The binder covers a largely helical surface of a DUF6378 domain-containing protein from Desulfovibrio, where aromatic and aliphatic side chains lie among charged ones. The starting design is a 90-residue minibinder. All structures and outcomes here are computed, so they are plausible predictions that no measurement has confirmed.

Target: MNGTILNEALNLINAQRQDEYGPPSASFGRIAAMWGAYLGQPISCRDVACLMALLKLAREAHAHKEDNLVDAAGYIGLAGDLAACEVAQ

Starting binder: SNEEIILEEIKTASPEGRAVLESFMAMIQAKKAGDKAALKAAAKKTFKAAKKAKNKGDPKPNRDLYDAVNLLLGVMFGNPEYIYADDDDQ

This is the structural model for those sequences.
């Protein structure tokens, strides 16, 4: 076992910690507003990260693609980061 | 409100991001109006705009936007990659 998927997901998370892609709360804040407005229900940034992880896992269950697993692990990691930021505030 | 957040995002969005957000606002208005034909048309435009934005550049934020649109449409209307696969925009 070489952990290639986890290494790629960590690289994505580390790139966001280095501000290479901007803070995840800004990107997920936009998505949360979009989903919330359409559905008529409040959606948090953590909800976005969790639902995106579920999307990737559902796609993987249909047909394997390495990107699905990398993305799912990355979204789970971001959900944890957002929870930590929420507690600190 | 969420709609106010979207309208603020449009003011500073890239051309590609703006196209997604504007067509998404059309989805919201069509849903409120109960106009199913307008909703389907706006949903197709939103999917195409999001796919174009994903193909153009900054892959993580644009990919996240595409996946967010894909997830919502998949839940509400069925997998847009399958439904719109033969849209022959060519």
């Amino acid at each position: 076992m070489n952990g290639t998927i986890l290494n790629e997901a960590l690289n994505l998370i580390n790139a966001q910690r280095q501000d290479e892609y901007g803070p995840p709360s800004a990107s997920f804040g936009r998505i949360a507003a979009m989903w919330g407005a359409y559905l008529g229900q409040p959606i948090s940034c953590r909800d976005v990260a969790c639902l995106m992880a579920l999307l990737k896992l559902a796609r993987e269950a249909h047909a394997h693609k390495e990107d699905n697993l990398v993305d799912a692990a990355g979204y789970i990691g971001l959900a944890g980061d957002l929870a930590a930021c929420e507690v600190a505030q | 409100s969420n709609e106010e957040i979207i309208l603020e995002e449009i003011k500073t969005a890239s051309p590609e991001g703006r196209a997604v957000l504007e067509s998404f606002m059309a989805m919201i208005q069509a849903k409120k109006a109960g106009d199913k034909a307008a909703l389907k048309a706006a949903a197709k435009k939103t999917f195409k705009a999001a796919k174009k934005a994903k193909n153009k550049g900054d892959p993580k934020p644009n990919r996240d936007l595409y996946d967010a649109v894909n997830l919502l449409l998949g839940v509400m209307f069925g997998n847009p990659e399958y439904i719109y696969a033969d849209d022959d925009d060519q």

Each variant is made from, and compared with, the template, meaning the best design so far. Mutations are always in the binder.

## Variant 1: N2D

N2D is expected to make little difference. In the binder's first helix, aspartate rests against target Ala33, Gly36 and Ala37 just as asparagine does, and these residues offer its charge no partner. The template is unchanged.

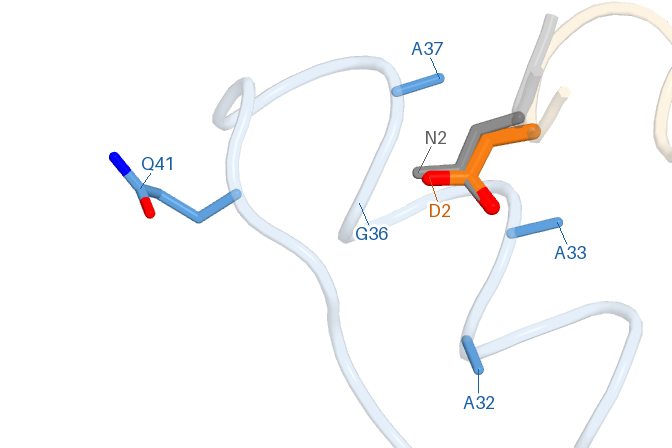
N2D near target Ala33, Gly36 and Ala37, with the old side chain in gray, the new one in orange and target residues in blue. In every panel, a dashed line is a polar contact in that particular model; the text goes by what most predictions agree on, which may be fewer bonds.

## Variant 2: R63E

The charge reversal R63E, in helix 4, is predicted to be neutral and is not kept. Arginine forms a salt bridge with target Asp71. Glutamate pairs with target Lys56 but also sits near Asp71, so either charge can apparently find a partner here.

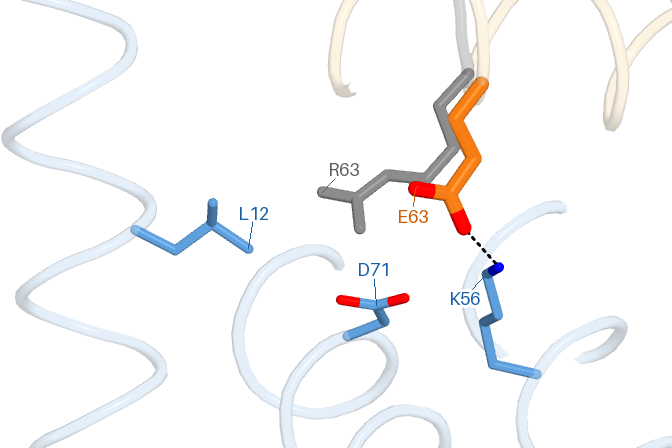
R63E with target Lys56 and Asp71.

## Variant 3: E9D, I28V, D67I

Together, E9D, I28V and D67I are expected to help, and this variant becomes the template. Binder Asp9 forms a salt bridge with target Arg30, which glutamate only leaned against, while binder Val28 preserves contact with target Ala37 and Tyr38. At position 67, isoleucine gives up salt bridges to target Lys56 and Arg59 and contact with Leu55, but stays against Met52.

Elsewhere, binder Asp64 reaches target Phe28, and binder Ile83 meets target Leu55. A nonpolar side chain plausibly suits the methionine, although no mutation can be credited individually.

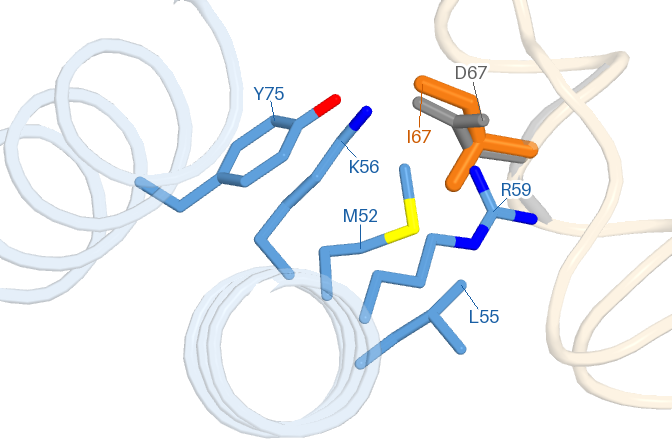
D67I with target Met52, Leu55, Lys56 and Arg59.

## Variant 4: F24Y, V69A, Y84S

Combining F24Y, V69A and Y84S is expected to hurt. Binder Tyr24, in helix 2, hydrogen-bonds to the backbone of target Met34 but loses the phenylalanine's contact with target Tyr38. In helix 5, serine cannot replace tyrosine against target Arg59 and His62. Position 69 only grazes target Met34 in either form, so the lost aromatic contacts are the likelier cause.

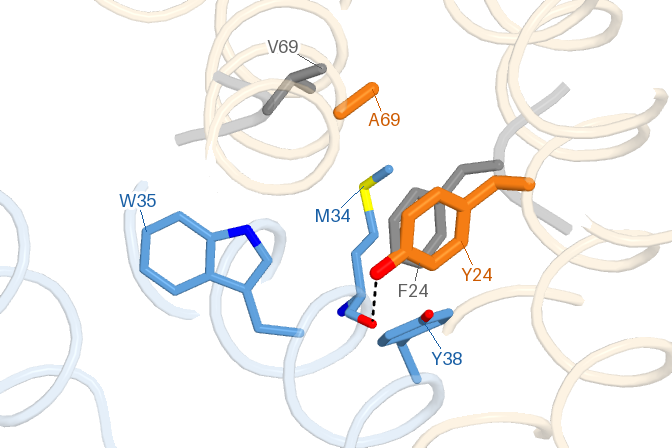
F24Y and V69A with target Met34, Trp35 and Tyr38.

## Variant 5: I5R

I5R is expected to help and is carried into the template. Isoleucine in helix 1 touches only target Ala33. Arginine keeps that contact, extends over target Gly29 and hydrogen-bonds to the backbone of target Ala26. The gain probably reflects a long side chain that can lie across small residues and still reach a polar partner.

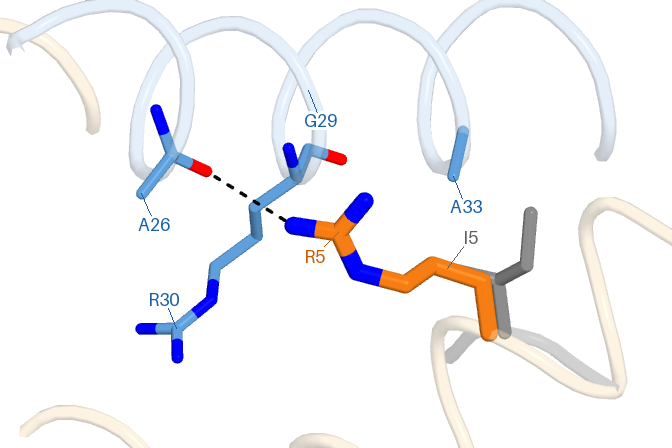
I5R with target Ala26, Gly29, Arg30 and Ala33.

## Variant 6: D9S, L21I, L72N

The model expects D9S, L21I and L72N to hurt in combination. Binder Ser9 replaces the salt bridge to target Arg30 with hydrogen bonds, and binder Ile21 loses contact with target Met34. In helix 4, Leu72 lies against target Trp35 and Tyr38, whereas asparagine hardly reaches them. A polar amide is probably a poor match for these rings, though all three mutations may contribute.

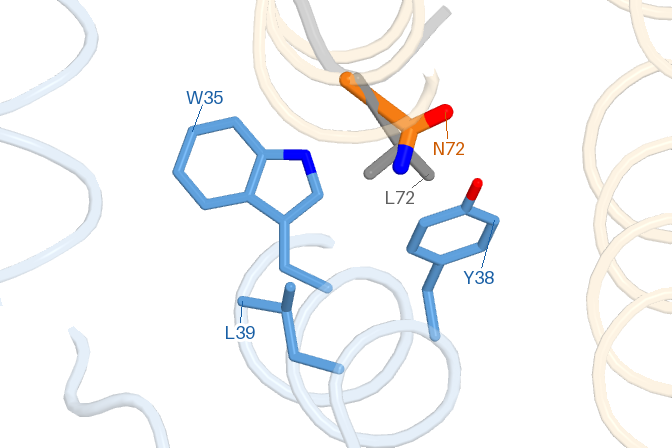
L72N with target Trp35, Tyr38 and Leu39.

## Variant 7: D9Y, I83V, A85W

With D9Y, I83V and A85W, the change is expected to hurt considerably. Binder Tyr9 touches target Arg30 without a salt bridge. Binder Val83 withdraws from target Leu55, and positions 83 and 85 both lose backbone hydrogen bonds to target Arg59. The new tryptophan contacts target Met52, Leu55, Lys56 and Tyr75, but the binder shifts, which suggests that the ring may not fit the earlier arrangement.

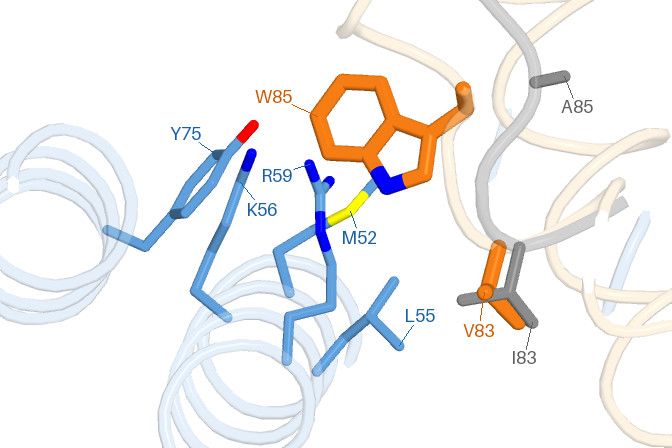
A85W and I83V near target Met52, Leu55, Lys56, Arg59 and Tyr75, with the old binder superimposed on the new pose.

## Variant 8: D9N, F24K, D64I

D9N, F24K and D64I are expected to hurt severely. The model cannot place this variant reliably, so only the old contacts offer an explanation. The mutations remove the charge that pairs with target Arg30, put a lysine where a ring meets target Met34 and Tyr38, and eliminate the side chain that hydrogen-bonds to target Tyr75. Any of these could be responsible.

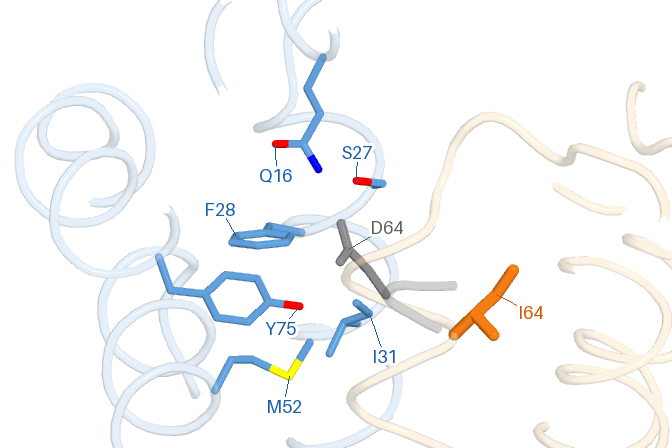
D64I near target Phe28, Met52 and Tyr75, with the variant superimposed on the earlier design's pose.

## Variant 9: A68L, M76F, D87P

A68L, M76F and D87P are jointly expected to hurt a great deal. Binder Ala68, in helix 4, fits against target Ile31 and Trp35 and accepts a backbone hydrogen bond from Trp35. Leucine touches target Ile31 and Met52 but loses Trp35 altogether, perhaps because it is too large. Proline at loop position 87 removes salt bridges to target Lys56 and Arg59. Binder Phe76 retains the methionine's contacts with target Tyr38 and Leu39, making it a less obvious cause.

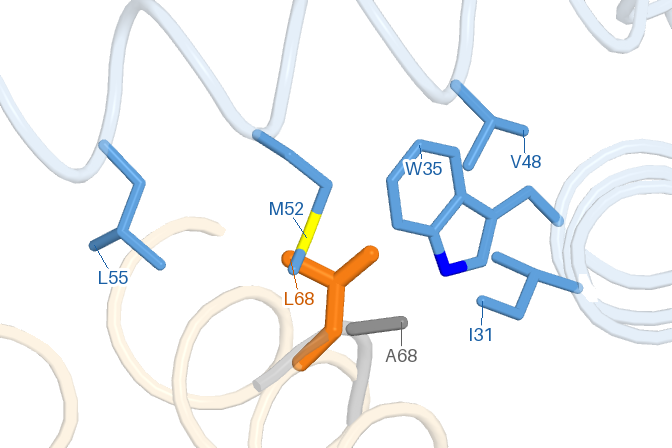
A68L with target Ile31, Trp35 and Met52.

## Variant 10: K31E, L65I, V69I

No appreciable change is expected from K31E, L65I and V69I, and the template stands. Binder Glu31 still contacts target Tyr38, with a hydrogen bond replacing the one lysine makes to its backbone. In helix 4, position 65 moves from target Met34 to Ile31, while Ile69 takes up contact with Met34. These exchanges may simply balance.

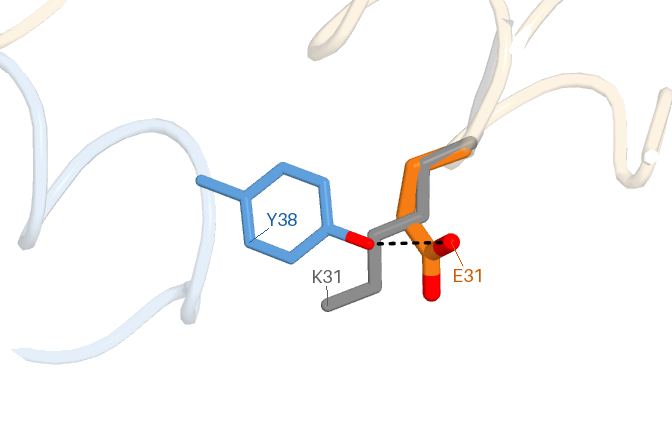
K31E beside target Tyr38, with the old binder superimposed on the new pose.

## Variant 11: L39D

L39D is expected neither to help nor to hurt, and is left out. Both side chains touch target Tyr38 from helix 3, and aspartate adds a hydrogen bond. That bond may just offset the cost of placing a charge beside the ring.

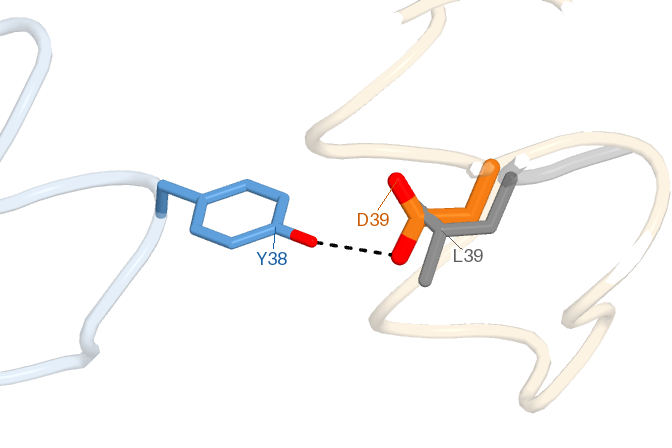
L39D beside target Tyr38.

## Variant 12: N62D

On its own, N62D is expected to hurt. Neither side chain at this loop position makes a lasting contact with the target, so direct interactions do not explain the result. Farther away, binder Arg5 loses its hydrogen bond to target Ala26, and binder Leu39 parts from target Tyr38.

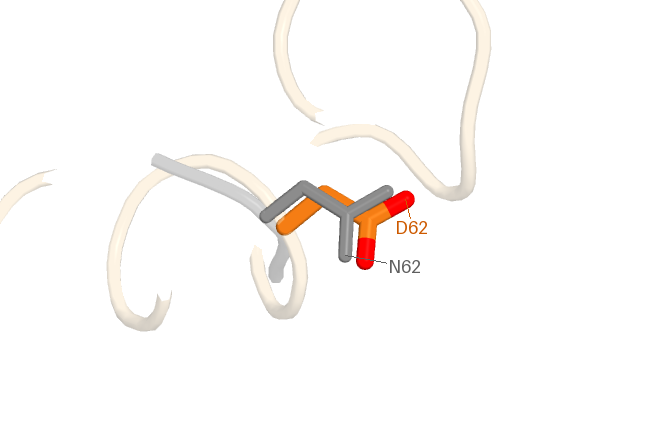
N62D, with no target residue near enough to be drawn.

## Variant 13: P61F, N62D, L65I, M76Q

The set P61F, N62D, L65I and M76Q is expected to help and forms the new template. Proline only brushes target Ser27, whereas binder Phe61 lies against target Arg30, a favorable type of neighbor for an aromatic ring. Binder Asp62 now hydrogen-bonds to Ser27, and binder Lys60 bonds to Arg30 through its backbone. Binder Ile65 trades target Met34 for Ile31, and binder Gln76 gives up target Leu39 while adding a hydrogen bond to Tyr38.

Binder Arg5 loses its hold on target Ala26 and Gly29, and binder Asp9 recedes from Arg30. Since N62D alone is unfavorable, its effect appears to depend on the accompanying mutations, whose contributions cannot be separated.

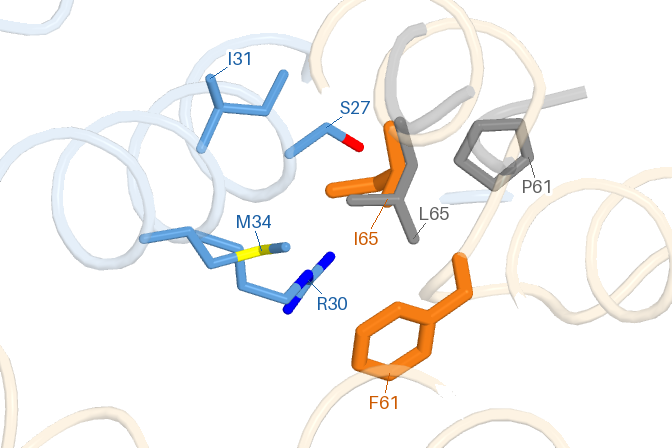
L65I and P61F with target Ser27, Arg30, Ile31 and Met34.

## Variant 14: L71H

The single mutation L71H is expected to hurt substantially. Leucine in helix 4 sits among target Trp35, Leu51 and Leu55, while histidine reaches only Leu55. Binder Phe61 also loses target Arg30, and new salt bridges from binder Asp9 and Asp86 do not compensate. A flat, polar ring probably fills this hydrophobic site poorly.

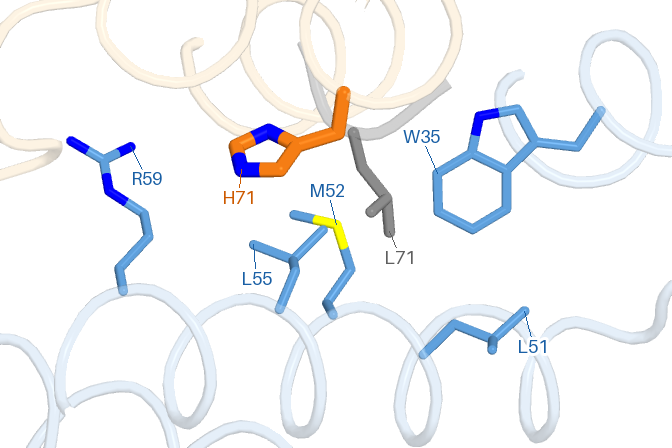
L71H with target Trp35, Leu51 and Leu55.

## Variant 15: I6A

Shortening a helix 1 side chain with I6A is expected to have little effect, and the template is retained. Alanine loses the isoleucine's contacts with target Ala33 and Met34, and binder Leu21 also leaves Met34. Binder Ile65 gains contact with that methionine, which may soften the loss.

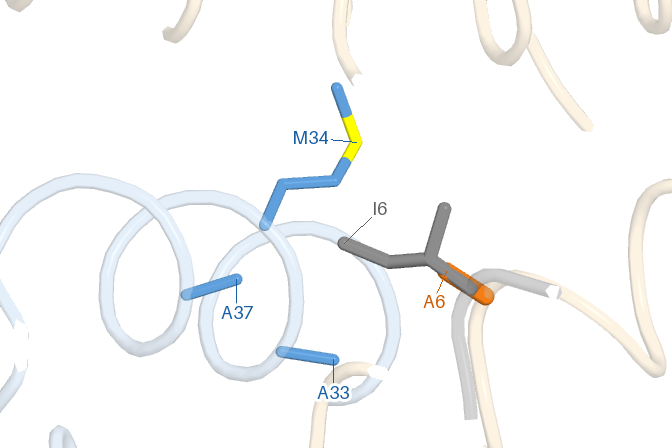
I6A with target Ala33, Met34 and Ala37.

## Variant 16: D9R, I83T, D86E

Taken together, D9R, I83T and D86E are expected to hurt. Binder Arg9 brings a positive charge close to target Arg30, and binder Lys60 and Phe61 no longer rest against that residue. Binder Thr83 keeps the backbone hydrogen bond to target Arg59 but loses target Leu55. Charge repulsion and reduced hydrophobic contact may outweigh the new salt bridge between binder Glu86 and target Lys65.

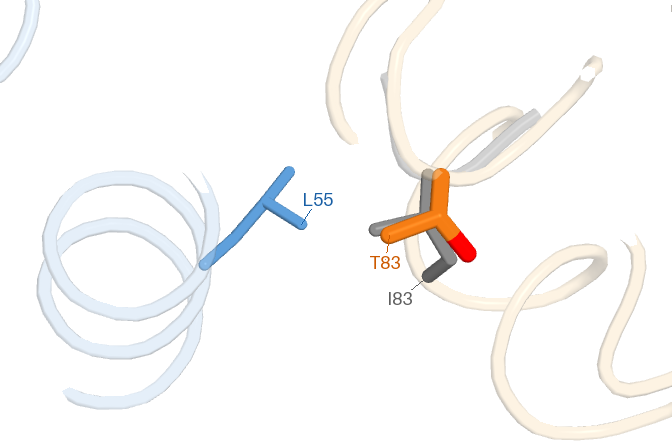
I83T beside target Leu55.

## The final design and the target's preferences

Variant 13 is the best design overall, carrying I5R, E9D, I28V, P61F, N62D, L65I, D67I and M76Q. It is predicted to be a large improvement on the starting binder, and its interface is modelled with confidence.

Final binder: SNEERILEDIKTASPEGRAVLESFMAMVQAKKAGDKAALKAAAKKTFKAAKKAKNKGDPKFDRDIYIAVNLLLGVQFGNPEYIYADDDDQ

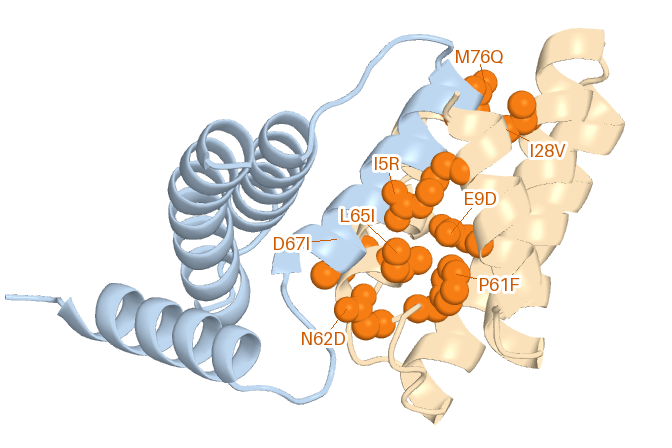
The final complex, with the target in pale blue, the binder in pale orange and side chains that differ from the start as orange spheres.

The predictions favor a hydrophobic center built on binder helix 4. The clearest requirement is an aliphatic residue such as Leu71 against target Trp35, Leu51 and Leu55. Combined mutations suggest, less directly, a small residue at position 68 beside target Trp35, leucine at 72 and phenylalanine at 24 against target Tyr38, and isoleucines at 67 and 83 against target Met52 and Leu55.

Around this center, the model favors arginine over isoleucine at binder position 5, and a loop in which Phe61 and Asp62 together meet target Arg30 and Ser27. The best design also keeps binder Asp64 bonded to target Tyr75, binder Tyr84 against target Arg59 and His62, and binder Asp87 paired with target Lys56 and Arg59. Binder positions 2, 6, 31, 39 and 63 tolerate the substitutions tried.

The predictions argue most strongly against histidine at binder position 71, and also against N62D by itself. They more tentatively disfavor polar residues at 24 and 72, bulk at 68 and 85, and replacement of Asp9 with a neutral or positive residue near target Arg30.